User: The target is an ANTAR domain-containing protein from a Dehalococcoidia bacterium, possibly just one domain of it.

Target sequence: MKGNTEPRTTETGRLMTTDDLLQALNQVTSTADARALLSRAMRVTGARQHRQLQLSELVQMCEALAVEGGAIQKVAEEIAMSALRD

Starting minibinder, 94 residues: MSREELEREVERAKRELSEAIVEALEHYLENPGSKDLSFRDKVIEKEAEFKAAIEKARPGDEEARRAVAKADFFVNVVVKLYEEKQEELERAAQ

Where do they meet?

Model: The site is a helical surface where the target's nonpolar Val59, Ala66, Val67, Ala80 and Met81 lie among charged Glu63, Glu77 and Arg85. The binder rests its third helix there. Every structure and outcome here comes from computational prediction, with nothing measured in a lab.

User: Should a mutant with tyrosine in place of Leu29, glutamate in place of Asp72 and aspartate in place of Glu84 bind worse than the start?

Model: Binder Leu29 grazes target Leu84, Asp72 has no steady contact, and Glu84 forms a salt bridge with target Arg85. Yes, it should bind far worse. No reliable bound arrangement emerges, and no single change can be blamed.

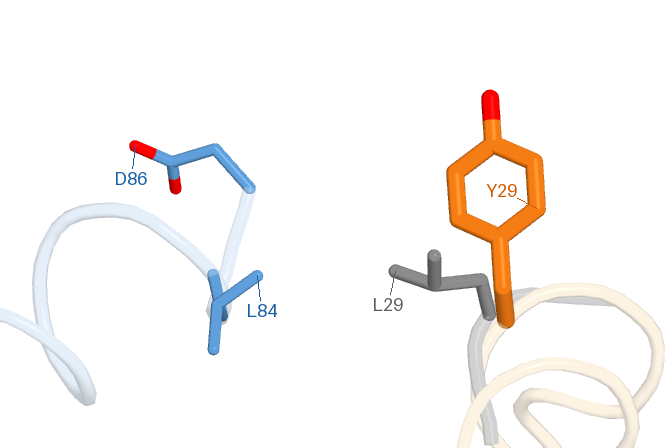
Tyrosine (orange) in place of Leu29 (gray), overlaid on the earlier pose, with target Leu84 and Asp86 (blue). Only one of the repeated predictions is pictured each time, with dashes for its possible hydrogen bonds; a bond that most other predictions lack is treated as absent in the text.

User: Would arginine in place of Leu29, alone, hurt binding?

Model: That leucine, on the first helix, only brushes target Leu84. No, it should help, and this becomes the best design so far. Arginine lightly touches target Leu55, Leu84 and Asp86. Binder Leu81 gains contact with target Arg85, while binder Arg66 loses target Val67. Attraction to the negative Asp86 may contribute.

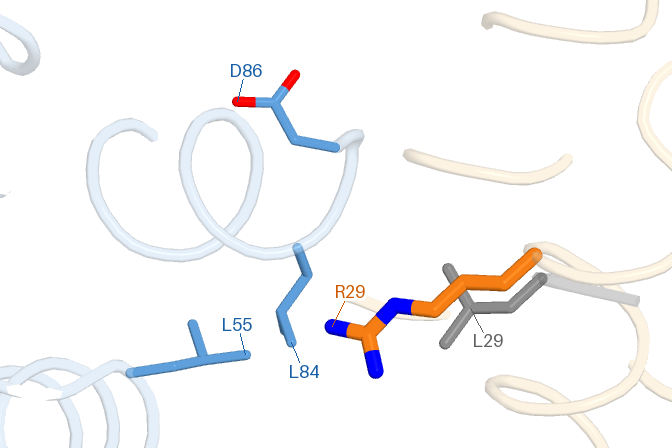
Arginine in place of Leu29, with target Leu55, Leu84 and Asp86.

User: With Arg29 kept, should tyrosine in place of Phe73 be avoided?

Model: Phe73, on the third helix, nestles against target Cys62, Glu63, Ala66, Glu77 and Ala80. Yes, predicted binding drops sharply, leaving no dependable pose. The added hydroxyl may be hard to fit or bury there.

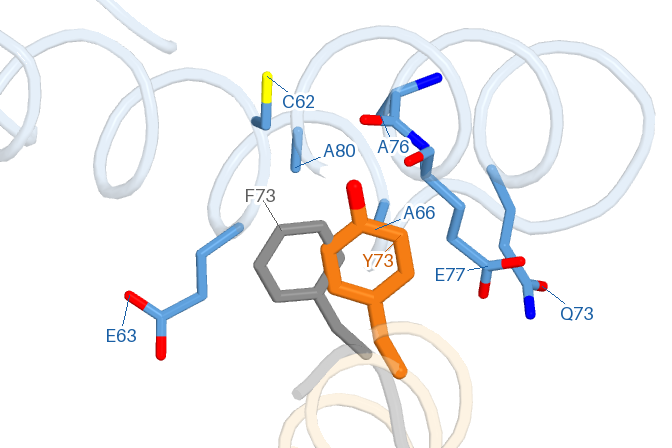
Tyrosine in place of Phe73, overlaid on the earlier pose, with target Cys62, Glu63, Ala66 and Glu77.

User: How does glutamine in place of Glu84 affect the bound state?

Model: Glu84 pairs with target Arg85. The modelled bound state is essentially unaltered, so glutamate stays. Glutamine hydrogen-bonds to Arg85 and touches target Met81, while binder Lys80 moves its salt bridge from target Glu77 to Glu78. A neutral polar group of equal reach apparently suffices.

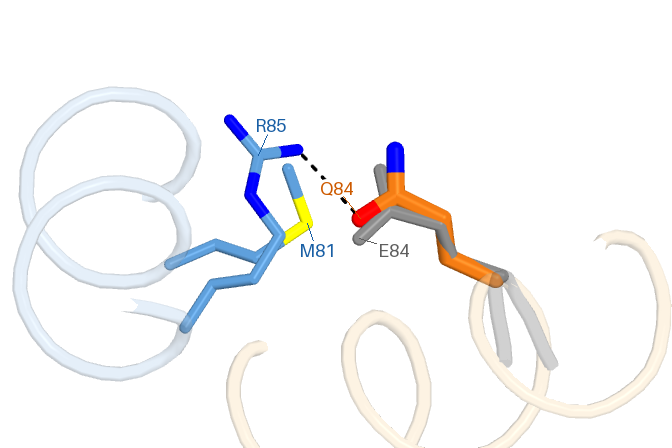
Glutamine in place of Glu84, with target Met81 and Arg85.

User: Should phenylalanine in place of Tyr28, proline in place of Asn76 and asparagine in place of Glu84 bind worse than the best design so far?

Model: Tyr28 skims target Leu84 and Arg85, Asn76 hydrogen-bonds to target Glu77, and Glu84 pairs with Arg85. Yes, the prediction is far worse, with no trustworthy placement. Proline could disrupt the third helix, though its effect is not isolated.

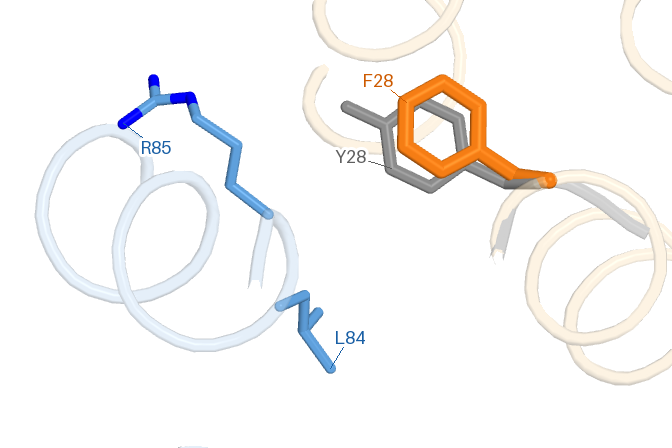
Phenylalanine in place of Tyr28, overlaid on the earlier pose, with target Leu84 and Arg85.

User: Would proline in place of Phe73, histidine in place of Val77 and aspartate in place of Leu81 hurt?

Model: Phe73 fills the patch around target Ala66, Val77 meets target Glu77 and Met81, and Leu81 meets target Met81 and Arg85. Yes, it's predicted to hurt badly, and no convincing complex forms. Replacing three hydrophobic contact residues, one with a helix breaker, probably dismantles the binding face.

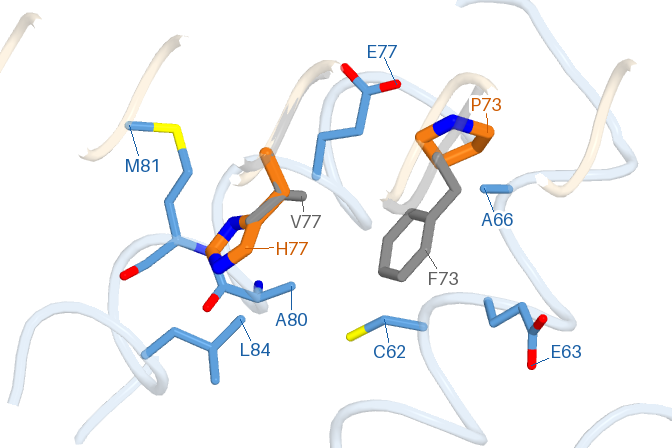
Proline and histidine in place of Phe73 and Val77, overlaid on the earlier pose, with target Ala66, Glu77 and Met81.

User: Should I avoid combining phenylalanine in place of Tyr28, leucine in place of Phe73 and methionine in place of Leu81?

Model: Tyr28 and Leu81 lie by target Arg85, and Phe73 by target Ala66. Yes, expected binding falls steeply, and the pose is uncertain. All the replacements are nonpolar, which suggests that hydrophobicity needs a matching shape.

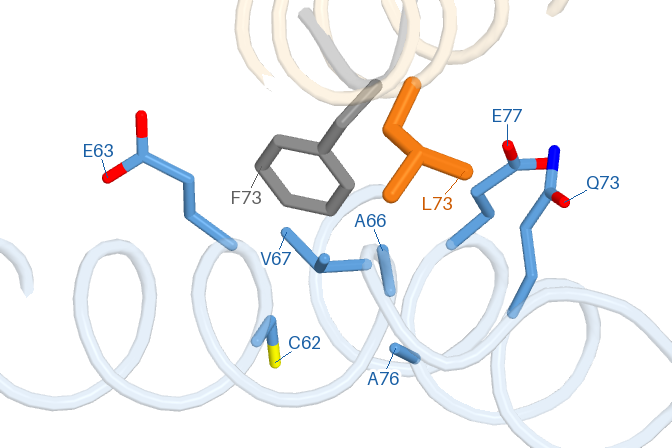
Leucine in place of Phe73, overlaid on the earlier pose, with target Cys62, Glu63, Ala66 and Glu77.

User: What do tyrosine in place of Lys70, tyrosine in place of Phe73 and methionine in place of Phe74 do to the bound state?

Model: Beside Phe73's patch, Lys70 leans on target Glu63 and Val67, and Phe74 on target Val59 and Glu63. The computed bound state is greatly destabilised, with no clear pose. Tyrosine at 73 does this alone, so the other changes cannot be judged.

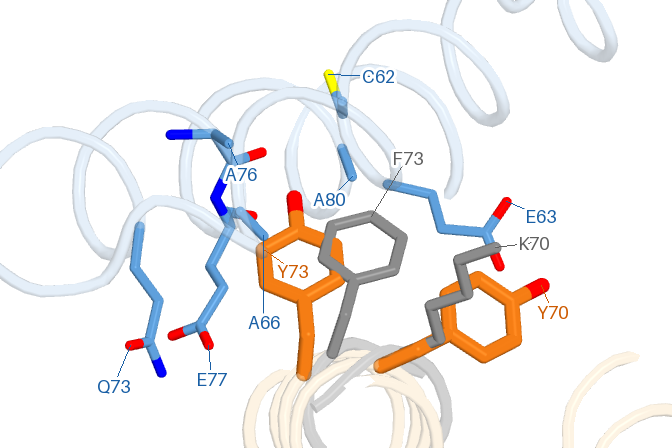
Tyrosines in place of Phe73 and Lys70, overlaid on the earlier pose, with target Glu63, Ala66 and Glu77.

User: Should the mutant with only leucine in place of Phe73 bind worse?

Model: The ring reaches from target Cys62 across to Ala80. Yes, it should bind far worse than the best design so far, with no reliable pose. Leucine probably cannot fill the space as a broad, flat ring does.

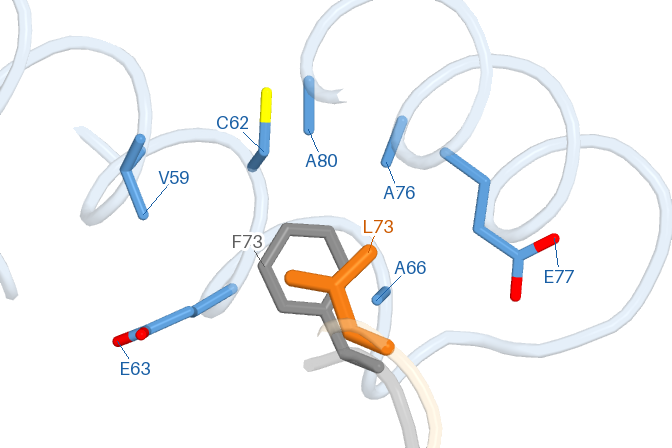
Leucine in place of Phe73, with target Val59, Cys62, Ala66 and Ala80.

User: Would valine in place of Ile21 hurt?

Model: Ile21, on the first helix, has no lasting target contact. No, it should actually help, and the change is kept. Valine makes no steady contact either, but binder Arg66 and Ala69 now rest on target Val67. The smaller side chain may let the helices settle differently, though the contacts don't establish this.

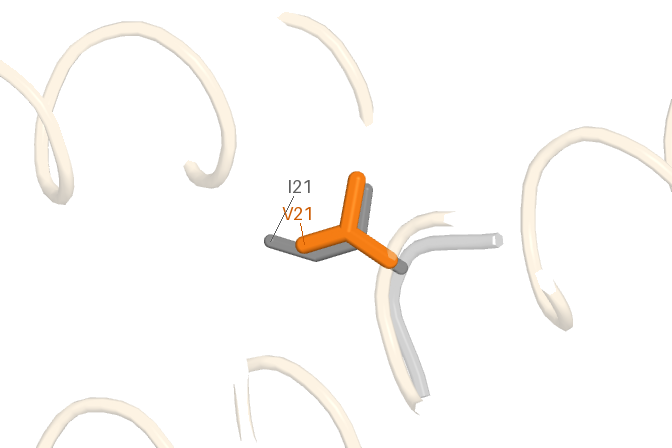
Valine in place of Ile21, with no target residue close enough to draw.

User: With Val21 and Arg29 kept, should glutamate in place of Ala69 be avoided?

Model: Ala69 sits against target Val67. Yes, predicted binding drops heavily. Glutamate hardly reaches Val67, binder Arg66 and Lys70 lose it, and Phe73 loses target Val59. A larger, charged group probably pushes the helix off this nonpolar spot.

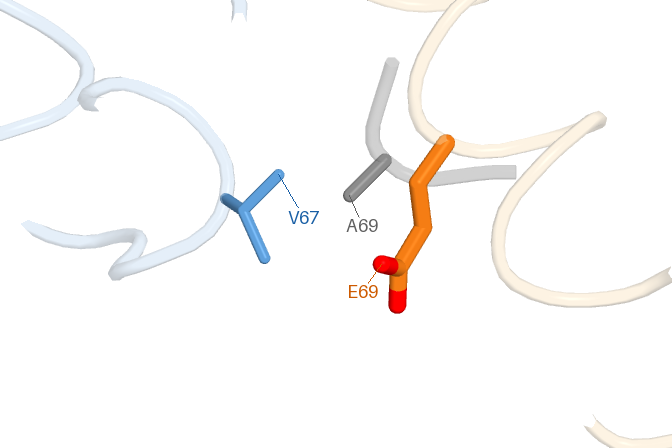
Glutamate in place of Ala69, with target Val67.

User: How would you characterise the impact of tyrosine in place of Leu81?

Model: Binder Leu81 lies against target Met81 and Arg85. The modelled bound state is strongly destabilised. There is no dependable pose to interpret, but the rigid ring may be too bulky.

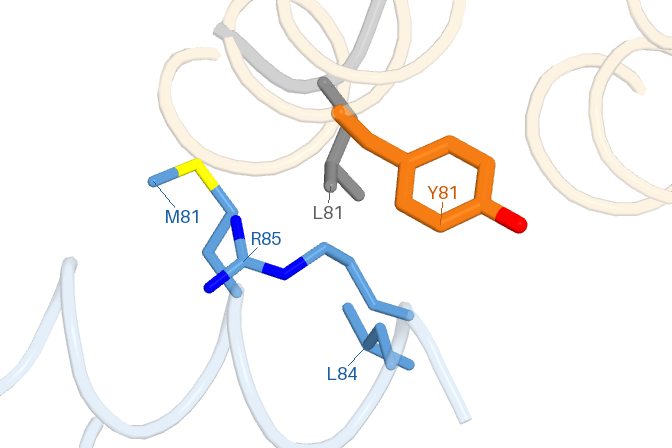
Tyrosine in place of Leu81, with target Met81, Leu84 and Arg85.

User: Should glutamine in place of Arg29, isoleucine in place of Leu81 and aspartate in place of Glu84 weaken binding?

Model: Arg29 grazes target Asp86, Leu81 contacts target Met81 and Arg85, and Glu84 pairs with Arg85. Yes, this mutant should bind far worse. Yet glutamine hydrogen-bonds to the backbone of target Leu84, isoleucine meets target Met81 and Leu84, and aspartate keeps the salt bridge. These contacts don't explain the loss.

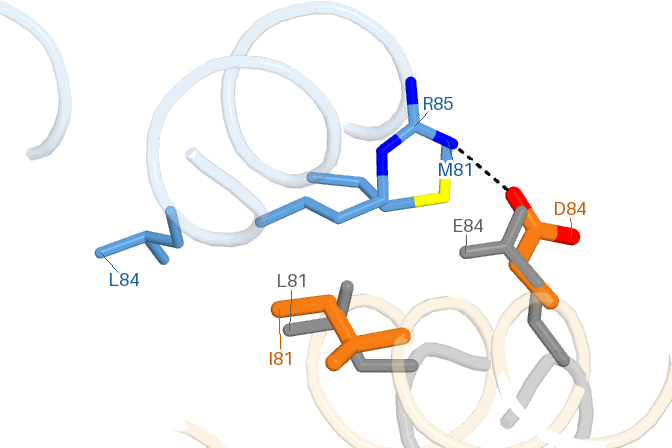
Isoleucine and aspartate in place of Leu81 and Glu84, with target Met81, Leu84 and Arg85.

User: Would aspartate in place of Val22, asparagine in place of Phe74 and glycine in place of Lys80 hurt?

Model: Val22 has no steady target contact, Phe74 covers target Val59 and Glu63, and Lys80 pairs with target Glu77 and touches Met81. No, it should help, and all three carry forward. Asparagine hydrogen-bonds to Glu63, glycine barely reaches Met81, and Phe73 gains target Ala76. The new bond and ring contact may outweigh the lost salt bridge, but no change earns the credit alone.

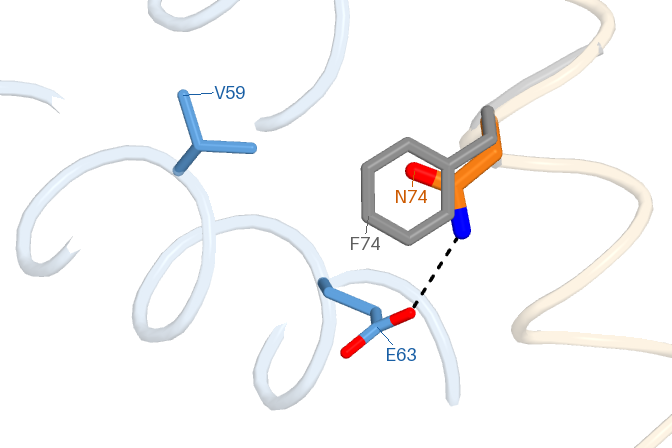
Asparagine in place of Phe74, with target Val59 and Glu63.

User: Should threonine in place of Leu81 be avoided?

Model: Leu81 now contacts target Met81, Leu84 and Arg85. Yes, expected binding drops, so leucine stays. Threonine only brushes Met81, and is probably too short and polar to cover this patch.

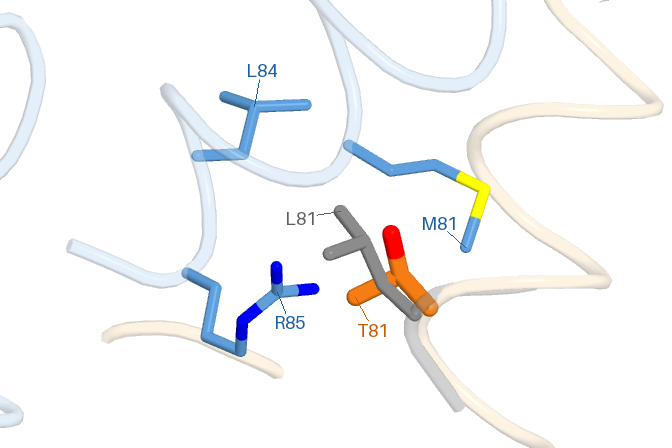
Threonine in place of Leu81, with target Met81, Leu84 and Arg85.

User: How do serine in place of Asn74, alanine in place of Asn76 and asparagine in place of Glu84 affect the bound state?

Model: Asn74 and Asn76 hydrogen-bond to target Glu63 and Glu77 respectively, and Glu84 pairs with target Arg85. The computed bound state is destabilised. Those polar links vanish, and binder Val77 loses target Glu77. Serine and asparagine probably fall short of their partners, and alanine's side chain cannot hydrogen-bond, but their separate effects are unknown.

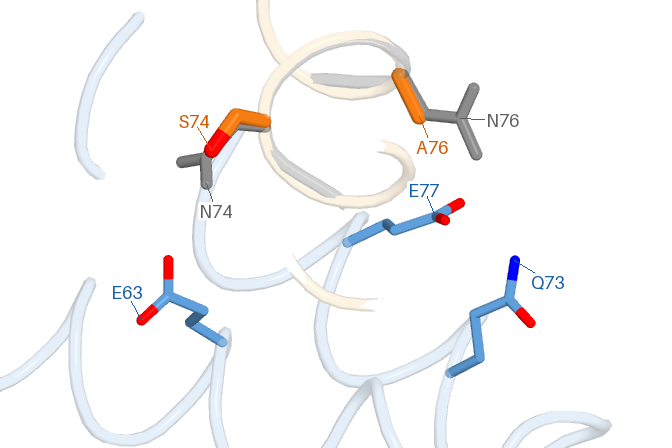
Alanine and serine in place of Asn76 and Asn74, with target Glu63, Gln73 and Glu77.

User: Which design is best overall?

Model: The one carrying Val21, Asp22, Arg29, Asn74 and Gly80. It is predicted to bind far better than the start, with a confidently modelled interface.

Final sequence: MSREELEREVERAKRELSEAVDEALEHYRENPGSKDLSFRDKVIEKEAEFKAAIEKARPGDEEARRAVAKADFNVNVVVGLYEEKQEELERAAQ

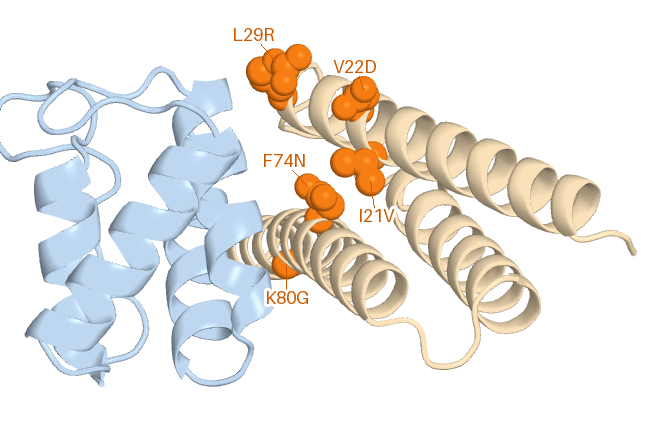
The final complex, with the target pale blue, the binder pale orange and side chains that differ from the start as orange spheres.

User: What does this target want from a binder?

Model: The predictions favor an interface carried by the third helix, with closely fitted nonpolar side chains: phenylalanine at 73 in the patch around target Ala66, small alanine at 69 against target Val67, and leucine at 81, alongside Val77, over target Met81.

Around these, they favor polar partners for the target's charges: asparagines at 74 and 76 for target Glu63 and Glu77, though these are only changed in combinations, and glutamate or glutamine at 84 for target Arg85. On the first helix, they favor arginine at 29 and valine at 21.

They disfavor tyrosine or leucine at 73, glutamate at 69, and tyrosine or threonine at 81. Proline in the third helix and shorter side chains at 84 also look risky, on the evidence of combined changes only.